A surface that mixes exposed backbone, charged side chains and hydrophobic patches poses a chemical problem: a binder must cover the nonpolar parts while compensating every polar group it removes from water. The target here, the UPF0235 protein KDK44_02920 from a Chlamydiia bacterium, presents such a surface across helices, a loop and neighbouring strands.

The target sequence is: MLRQQAASKKIFGQKYPSFRSTIVIIQVKVIASARENRVVGFDNEVLKVKCTAIAEKGKANAAVIALLADYYGVSKSAITIVRGATSSFKTVNVATTMSL

The starting antibody Fv is: VH: DVQLQESGPSLVKPSQTLSLTCSVTGDSIRLGRYSWIRKFPGNRLEYMGYVDFLGLTGYNPSLKSRISITRDTSKNQYYLDLNSVTTEDTATYYCANRINYYWGQGTLVTVSA VL: DIVLTQSPATLSVTPGNSVSLSCRASQSIGDDLHWYQQKSHESPRLLIKYATILQSGIPSRFSGSGSGTDFTLSINSVETEDFGMYFCQQSSDSLRTFGGGTKLEIK

Predicted complex (target, then binder):
Amino acid sequence: MLRQQAASKKIFGQKYPSFRSTIVIIQVKVIASARENRVVGFDNEVLKVKCTAIAEKGKANAAVIALLADYYGVSKSAITIVRGATSSFKTVNVATTMSL
Amino acid sequence: DVQLQESGPSLVKPSQTLSLTCSVTGDSIRLGRYSWIRKFPGNRLEYMGYVDFLGLTGYNPSLKSRISITRDTSKNQYYLDLNSVTTEDTATYYCANRINYYWGQGTLVTVSA
Amino acid sequence: DIVLTQSPATLSVTPGNSVSLSCRASQSIGDDLHWYQQKSHESPRLLIKYATILQSGIPSRFSGSGSGTDFTLSINSVETEDFGMYFCQQSSDSLRTFGGGTKLEIK
Repeated sequence: MLRQQAASKKIFGQKYPSFRSTIVIIQVKVIASARENRVVGFDNEVLKVKCTAIAEKGKANAAVIALLADYYGVSKSAITIVRGATSSFKTVNVATTMSL
Repeated sequence: DVQLQESGPSLVKPSQTLSLTCSVTGDSIRLGRYSWIRKFPGNRLEYMGYVDFLGLTGYNPSLKSRISITRDTSKNQYYLDLNSVTTEDTATYYCANRINYYWGQGTLVTVSA
Repeated sequence: DIVLTQSPATLSVTPGNSVSLSCRASQSIGDDLHWYQQKSHESPRLLIKYATILQSGIPSRFSGSGSGTDFTLSINSVETEDFGMYFCQQSSDSLRTFGGGTKLEIK
């Protein structure tokens, strides 16, 4: 699902709107303790991701964030796990911006 | 095996539009961010802009009035148009994928009368 | 814009010695800093992504460190094939920027 918002900075102490931000919500299935860190691809609108991290919650999430940031070409801070932080099925926000 | 290849003219006259094509194989331009980067004489790199997996673009503010980046996903190609060039736009132009993991070989474009 | 300042601009070294190259960001970029090598007449090659992650096929004598604003690329026991330009790049902002580069040359 694609949602587009014009990002504007708050008036107090904020810069003028200089970009438009868009948030893409993706569903991710994580395969932990894999032999490699790799984005496998979409299957039925779920992005499959392999991680070498041991199935330890915090370490797998950090690896997923790094993989998705690399895959989409965005900073790690643009990737947010919004649901399923302790589950192999995760809902992830990918933020992107464009210059106005 | 990902490959990017720049193509276009090597010589452009001042005030004209510089137009380049990047042809991509082994990766889909629908699935990531694809960038144009140039290297000036003297080894300074400038990030020019991108088109991302949503088809959204972002441009370097120093170029924003002159630059356009577009794509054709059916050809797996993306394009650079830089308007109103001057001799200061003489550079080697590169296309690159994602976090800039793979780069093309680069194409030298000279702007000269 | 996030400005990356690389120093020194030129680094002369005898092969076998170790060197460190500096990249300083004008604001915190976390670990969104990447290092590239470019030899004459070649395209840039990614050495290290996210400050510390060595890319496959890059010799282990290369390593990266730092976070926030101060970053270092280290080369243990420089080899003759290592001479060339080194650039840092940030991806914290959607408008990526490069450092001015460090030229590594034979002393």

All structures and binding outcomes described here come from computation, not measurement. Binder residues are marked HC (heavy chain) or LC (light chain), unmarked residues belong to the target, and numbering is sequential along each chain. Each mutant is built on and compared with the reference, the best design so far.

The first mutant combines HC leucine 56 to asparagine, HC arginine 98 to lysine, HC isoleucine 99 to glutamine and LC aspartate 32 to phenylalanine. The original residues respectively rest on Met98, hydrogen-bond to the Tyr71 backbone, graze Asp70, Gly73 and Val74, and lie against Ser75. When it comes to this combination, predicted binding gets worse. No reliable pose emerges, so the cause remains open.

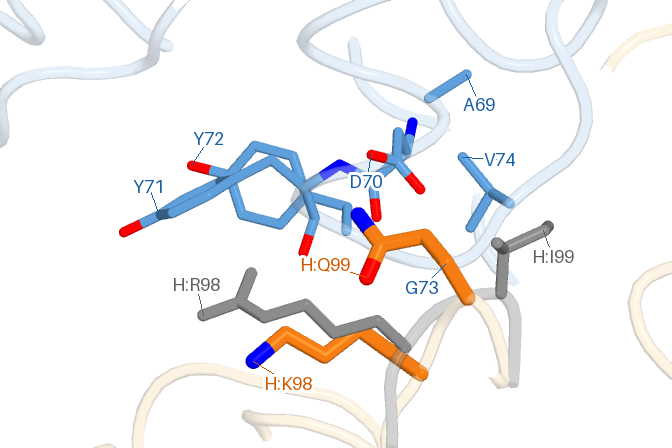
HC arginine 98 to lysine and HC isoleucine 99 to glutamine are overlaid on the earlier pose near Asp70 and Tyr71, with old side chains gray, new ones orange and target residues blue. Dashes in these pictures mark polar contacts in a single prediction; the discussion ignores those that don't recur across predictions.

HC arginine 98 to leucine and HC isoleucine 99 to asparagine come next, with LC tyrosine 50 to tryptophan and LC serine 91 to histidine. LC Tyr50 bonds to the Asp70 backbone and touches Lys76, while LC Ser91 skims Val74 and Ser75. Applied to this binder, the edits are predicted to be detrimental. The placement is uncertain, but larger rings may crowd this region.

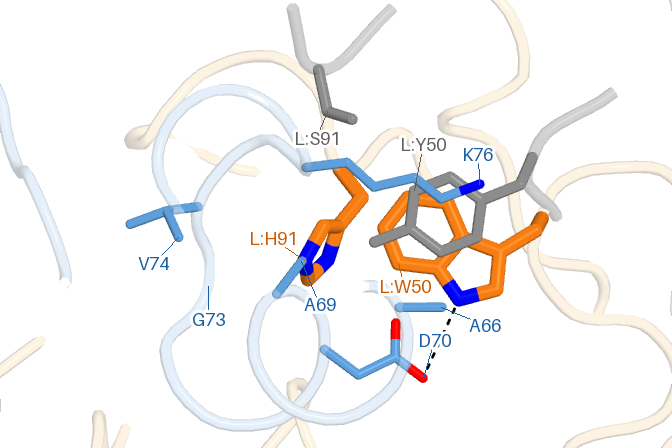
LC tyrosine 50 to tryptophan and LC serine 91 to histidine appear with Asp70, Val74 and Lys76.

HC arginine 98 to lysine and HC isoleucine 99 to glutamine return, now with LC aspartate 32 to glutamate, beside Ser75, and LC serine 94 to aspartate, replacing a hydrogen-bond partner of Thr97. Here predicted binding goes up, and all four edits enter the reference. HC Lys98 stays against Tyr71, HC Gln99 bonds to the Ala69 and Val74 backbones, LC Glu32 bonds to the Lys76 backbone, and LC Asp94 meets Phe12. Longer polar side chains plausibly reach backbone groups that were unpartnered. Both HC edits also occur in the first mutant, however, so their company evidently matters.

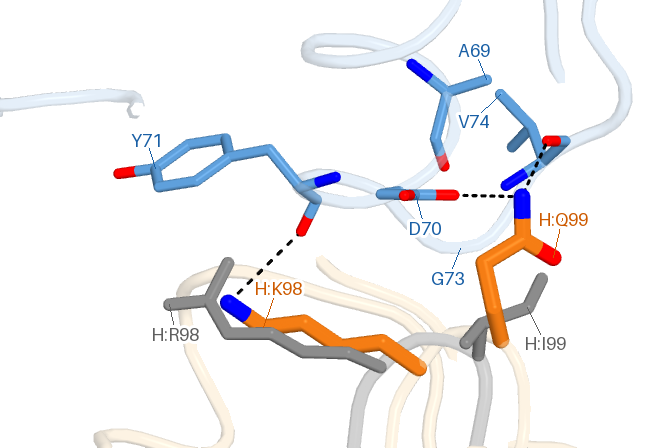
HC isoleucine 99 to glutamine and HC arginine 98 to lysine are shown with Ala69, Tyr71 and Val74.

Another mutant joins HC leucine 31 to isoleucine with LC aspartate 94 to phenylalanine, LC leucine 95 to valine and LC arginine 96 to tryptophan. HC Leu31 brushes Tyr71 and Tyr72, LC Asp94 and LC Leu95 touch Phe12, and LC Arg96 bonds to the Gly73 backbone. Relative to the reference, the modelled association weakens greatly. No dependable pose results, though losing the arginine's bond may contribute.

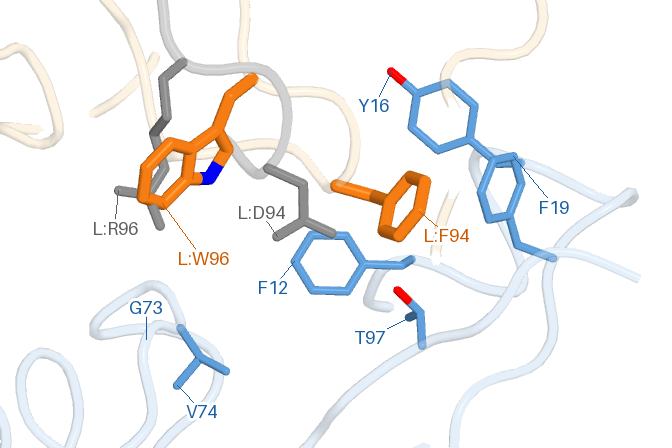
LC aspartate 94 to phenylalanine and LC arginine 96 to tryptophan appear with Phe12, Gly73 and Thr97.

HC aspartate 52 to glutamine and HC tyrosine 101 to asparagine alter hydrogen-bond partners of Thr96 and Asp70, respectively. Grafting them onto the reference loosens its predicted grip sharply. The geometry is unresolved, but both replacements are polar, suggesting that reach or charge matters beyond polarity.

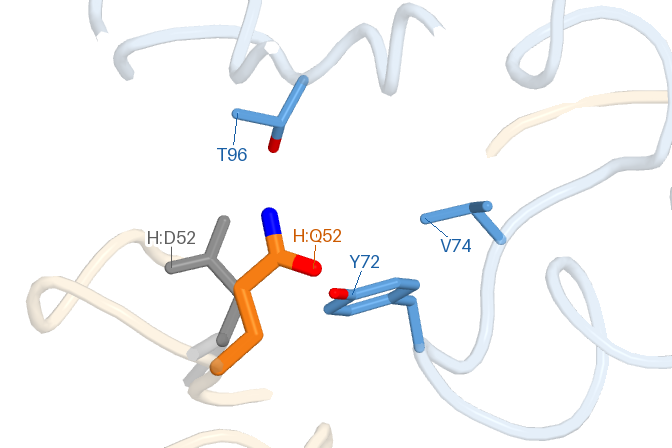
HC aspartate 52 to glutamine is overlaid on the earlier pose near Thr96.

HC leucine 54 to phenylalanine and LC aspartate 94 to tryptophan enlarge one residue lying on Thr22 and Val24 and another on Phe12. With this pair, computed binding gets worse. HC Phe54 contacts Leu2 and Val24, and LC Trp94 contacts Phe19 and Thr97. The rings seem to exchange one set of contacts for another without improving the fit.

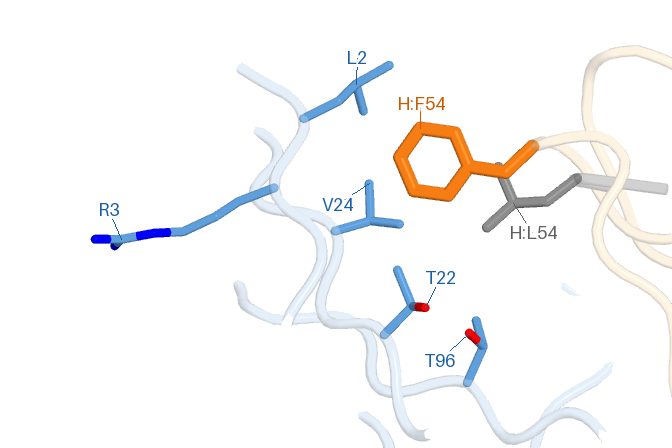
HC leucine 54 to phenylalanine is shown with Leu2, Thr22 and Val24.

HC leucine 31 to asparagine, at the fringe of Tyr71 and Tyr72, is paired with LC leucine 95 to tryptophan, against Phe12. In this binder, the pair is predicted to be beneficial, and the mutant becomes the reference. HC Asn31 settles on Tyr71 and LC Trp95 on Phe19. Elsewhere, the backbones of HC Thr57 and HC Tyr59 gain hydrogen bonds to Ser99, and LC Asp94 gains one to Thr97. Aromatic packing may help seat the binder along this strand, although neither edit is tested alone.

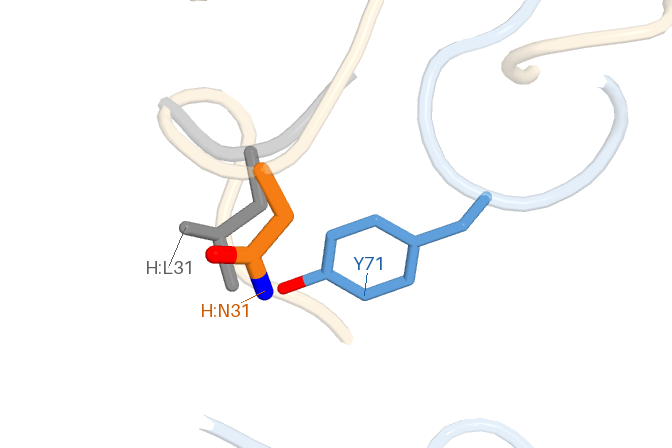
HC leucine 31 to asparagine appears beside Tyr71.

The next mutant carries HC glycine 32 to threonine, HC leucine 56 to glutamate, HC tyrosine 59 to phenylalanine and LC lysine 49 to tyrosine. In order, the old residues skim Tyr71 and Tyr72, cover Thr22 and Met98, bond to Ser99, and form a salt bridge with Asp70. Predicted binding goes down steeply. With no trustworthy pose, the removed salt bridge and a charge beside Met98 are only candidate causes.

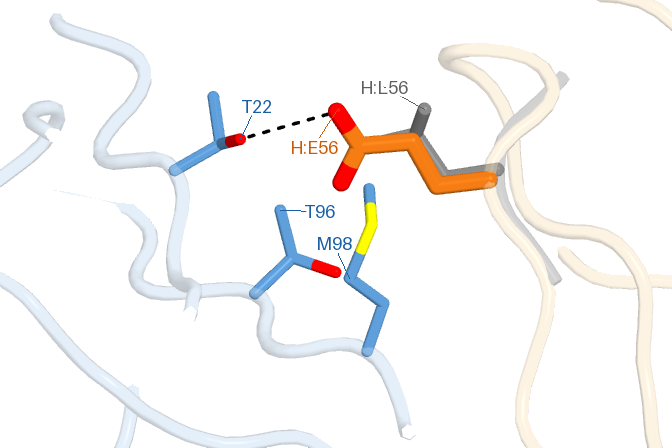
HC leucine 56 to glutamate is shown with Thr22 and Met98.

LC aspartate 94 to tryptophan and LC tryptophan 95 to leucine replace the residues bonding to Thr97 and resting on Phe19. Compared with the reference, the computed association weakens. LC Trp94 touches Thr97 without a hydrogen bond, LC Leu95 finds no stable partner, and HC Phe53 leaves Val94. A tryptophan moved one position apparently cannot do the same work.

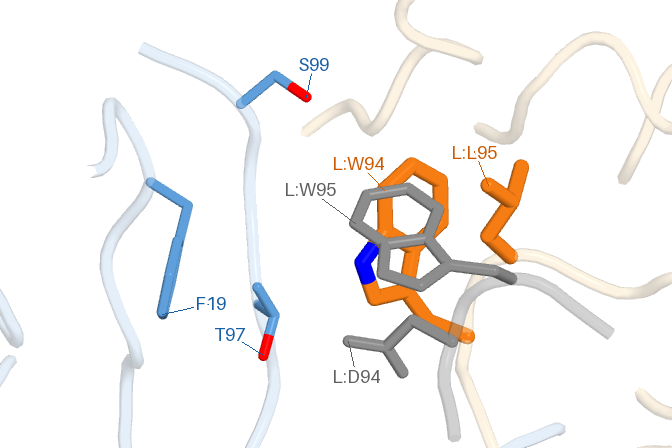
LC aspartate 94 to tryptophan and LC tryptophan 95 to leucine appear with Phe19 and Thr97.

HC glycine 32 to aspartate adds a side chain near Tyr71 and Tyr72, while HC tyrosine 50 to tryptophan changes a hydrogen-bond partner of the Thr97 backbone. Adding both to the reference greatly loosens its modelled grip. The binder cannot be placed with confidence, perhaps because space is tight or the tyrosine hydroxyl is needed.

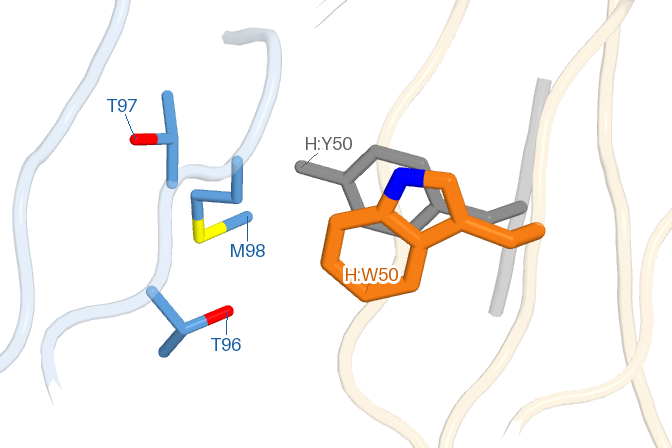
HC tyrosine 50 to tryptophan is overlaid on the earlier pose near Thr96, Thr97 and Met98.

The same positions take HC glycine 32 to arginine and HC tyrosine 50 to serine, alongside HC tyrosine 59 to phenylalanine, by Ser99, and LC tyrosine 50 to phenylalanine. LC Tyr50 currently bonds to Asp70 and leans on Lys76. For this set, predicted binding gets much worse. No clear pose is available, but phenylalanine lacks the hydroxyl for Asp70, and serine probably falls short of Thr97.

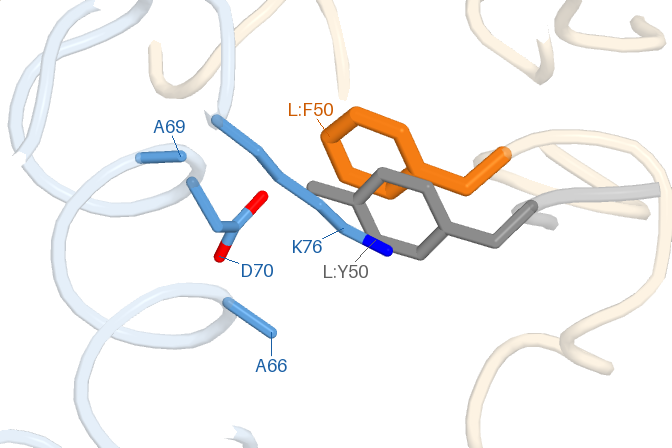
LC tyrosine 50 to phenylalanine is shown with Asp70 and Lys76.

HC threonine 57 to leucine and LC aspartate 94 to leucine edit hydrogen-bond partners of Ser99 and Thr97. Applied together, they are predicted to be detrimental to binding. HC Leu57 keeps its bond, which runs between backbones. LC Leu94 contacts Tyr16, Phe19 and Thr97, and LC Asp93 gains a bond to Tyr16. These gains apparently fail to repay the lost bonds from LC Asp94 to Thr97 and from HC Lys98 to the Tyr71 backbone.

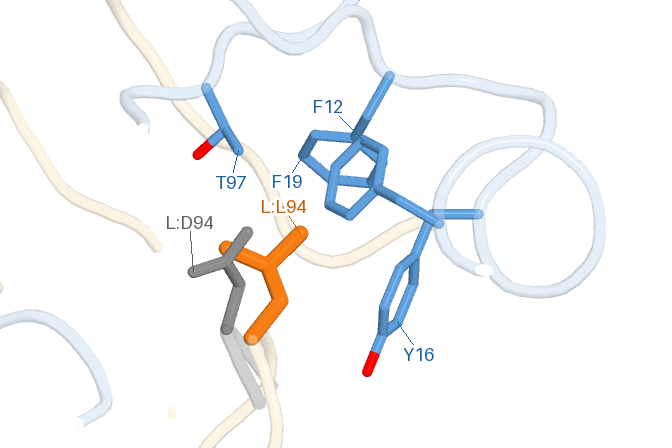
LC aspartate 94 to leucine appears with Tyr16, Phe19 and Thr97.

HC asparagine 31 to phenylalanine, on Tyr71, accompanies HC glutamine 99 to asparagine, which shortens a residue bonded to Asp70 and the Ala69 and Val74 backbones. Here computed binding falls markedly. HC Phe31 only grazes Tyr71 and Tyr72, HC Asn99 keeps its bonds to Ala69 and Asp70 but loses Val74, and the bonds to Ser99 disappear. The shorter amide seems unable to span the site, though either edit may contribute.

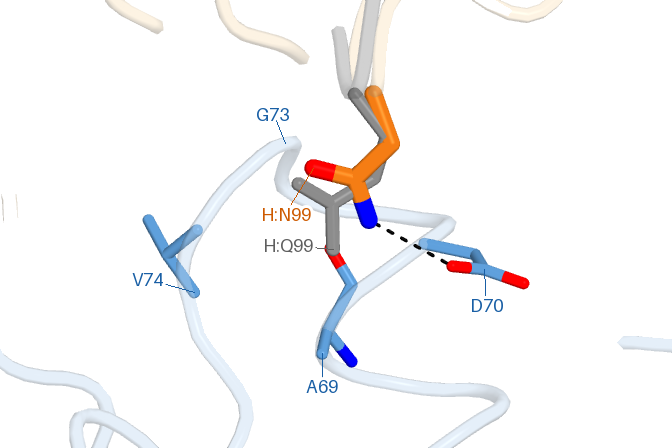
HC glutamine 99 to asparagine is shown with Ala69, Asp70 and Val74.

HC phenylalanine 53 to tyrosine adds a hydroxyl among Val24, Tyr72 and Val94, while LC aspartate 94 to valine replaces a partner of Thr97. Relative to the reference, the predicted association is far weaker. The arrangement is uncertain, but burying a hydroxyl in a hydrophobic patch could compound the loss of a hydrogen bond.

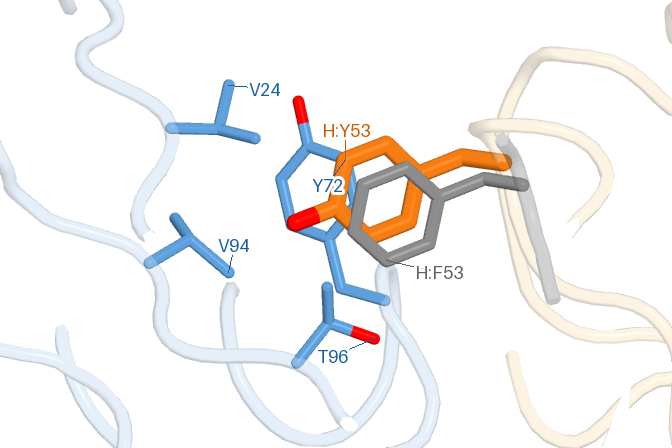
HC phenylalanine 53 to tyrosine appears with Val24, Tyr72 and Val94.

HC tyrosine 59 to glutamine and LC serine 92 to glycine change one residue whose backbone bonds to Ser99 and another that brushes Ser75 and Ser77. Grafted onto the reference, they loosen its computed grip considerably. The pose shifts: HC Gln59 scarcely reaches Ser99, LC Gly92 has no lasting contact, and HC Thr57 and HC Lys98 lose their bonds to the target backbone. The original side chains may support loop shape indirectly.

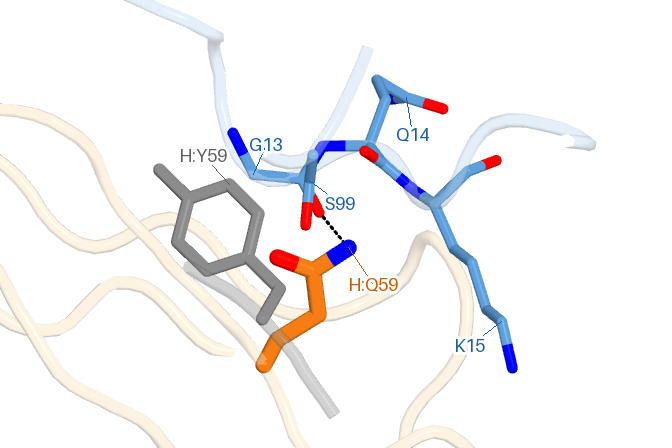
HC tyrosine 59 to glutamine is shown with Gln14, Lys15 and Ser99.

A further mutant combines HC asparagine 31 to methionine, HC arginine 33 to phenylalanine, HC aspartate 52 to serine and HC phenylalanine 53 to methionine. The old residues respectively touch Tyr71, bond to the Tyr72 and Gly73 backbones, bond to Thr96, and cover the Val24 patch. With these edits, modelled binding gets far worse. No credible pose remains, possibly because several neighbouring anchors change at once.

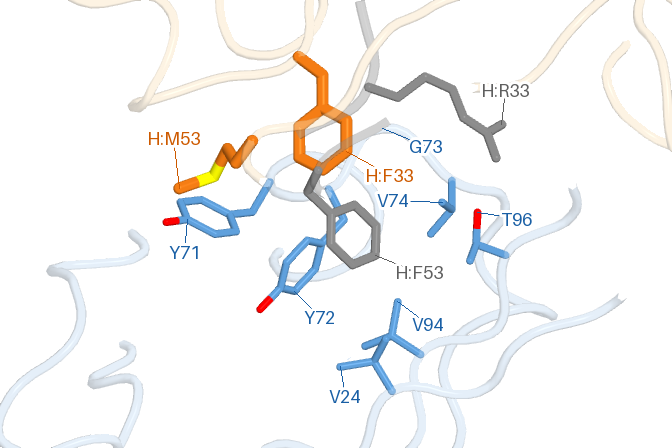
HC arginine 33 to phenylalanine and HC phenylalanine 53 to methionine are overlaid on the earlier pose near Val24, Tyr72 and Gly73.

HC arginine 33 to isoleucine and HC glutamine 99 to tyrosine both replace residues hydrogen-bonded to the stretch from Ala69 to Val74. In this binder, they are predicted to be strongly detrimental. The new contacts cannot be assigned, but a branched hydrocarbon and a bulky ring seem poorly suited to exposed backbone.

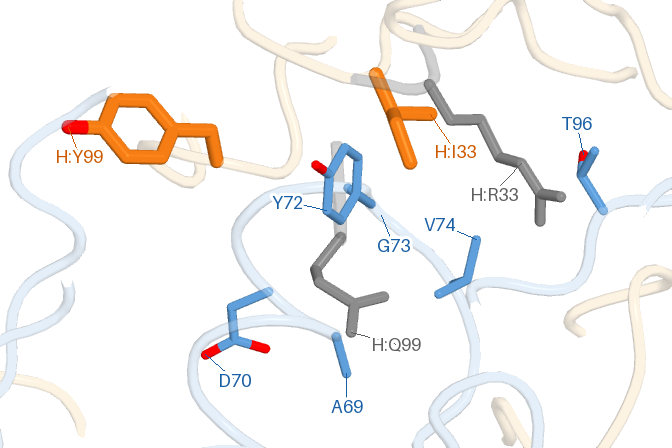
HC glutamine 99 to tyrosine and HC arginine 33 to isoleucine are overlaid on the earlier pose near Ala69, Gly73 and Val74.

HC tyrosine 101 to isoleucine and LC aspartate 94 to tyrosine alter hydrogen-bond partners of Asp70 and Thr97. Predicted binding goes down substantially. HC Ile101 makes no consistent contact, LC Tyr94 lies on Tyr16, and HC Arg33, HC Lys98 and HC Gln99 lose bonds to Tyr72, Tyr71 and Asp70, respectively. The disturbance appears to spread through the polar network.

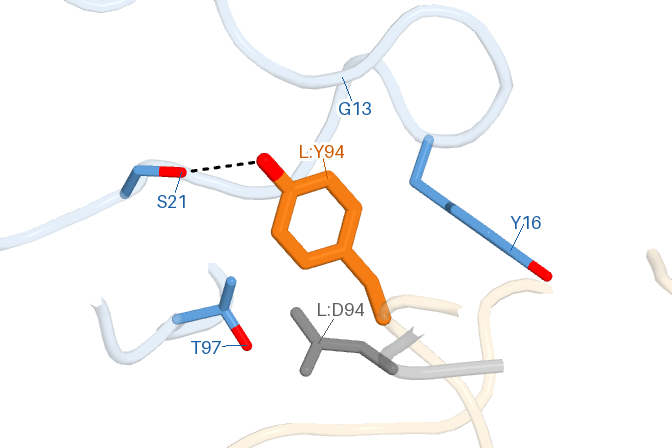
LC aspartate 94 to tyrosine appears with Tyr16 and Thr97.

The best design overall is therefore the seventh mutant, carrying HC Asn31, HC Lys98, HC Gln99, LC Glu32, LC Asp94 and LC Trp95. It is predicted to bind far better than the starting design, with moderate confidence in the modelled interface.

Its sequence is: VH: DVQLQESGPSLVKPSQTLSLTCSVTGDSIRNGRYSWIRKFPGNRLEYMGYVDFLGLTGYNPSLKSRISITRDTSKNQYYLDLNSVTTEDTATYYCANKQNYYWGQGTLVTVSA VL: DIVLTQSPATLSVTPGNSVSLSCRASQSIGDELHWYQQKSHESPRLLIKYATILQSGIPSRFSGSGSGTDFTLSINSVETEDFGMYFCQQSSDDWRTFGGGTKLEIK

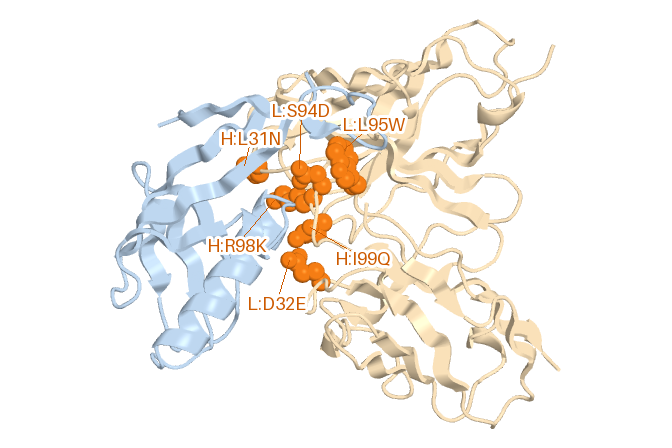
The whole final complex shows the target in pale blue and the binder in pale orange, with side chains that differ from the start as orange spheres.

The predictions favor polar side chains of sufficient reach along the target's helix end and loop: glutamine at HC 99 for Ala69 and Val74, glutamate at LC 32 for Lys76, lysine at HC 98 for Tyr71, and arginines at HC 33 and LC 96 for Gly73. Asp70 is met by LC Lys49, LC Tyr50 and HC Tyr101. On the strands, they favor hydrophobic cover from HC Phe53, HC Leu54, HC Leu56 and LC Trp95, bordered by hydrogen bonds from HC Asp52 to Thr96, from HC Tyr50 and LC Asp94 to Thr97, and from the HC backbone to Ser99.

Because every mutant carries several edits, these preferences remain inferences. Within that limit, the predictions argue against hydrophobic or aromatic residues at LC 94, added bulk at HC Gly32, polar groups on the hydrophobic patches, and extra packing bought at the cost of an existing hydrogen bond.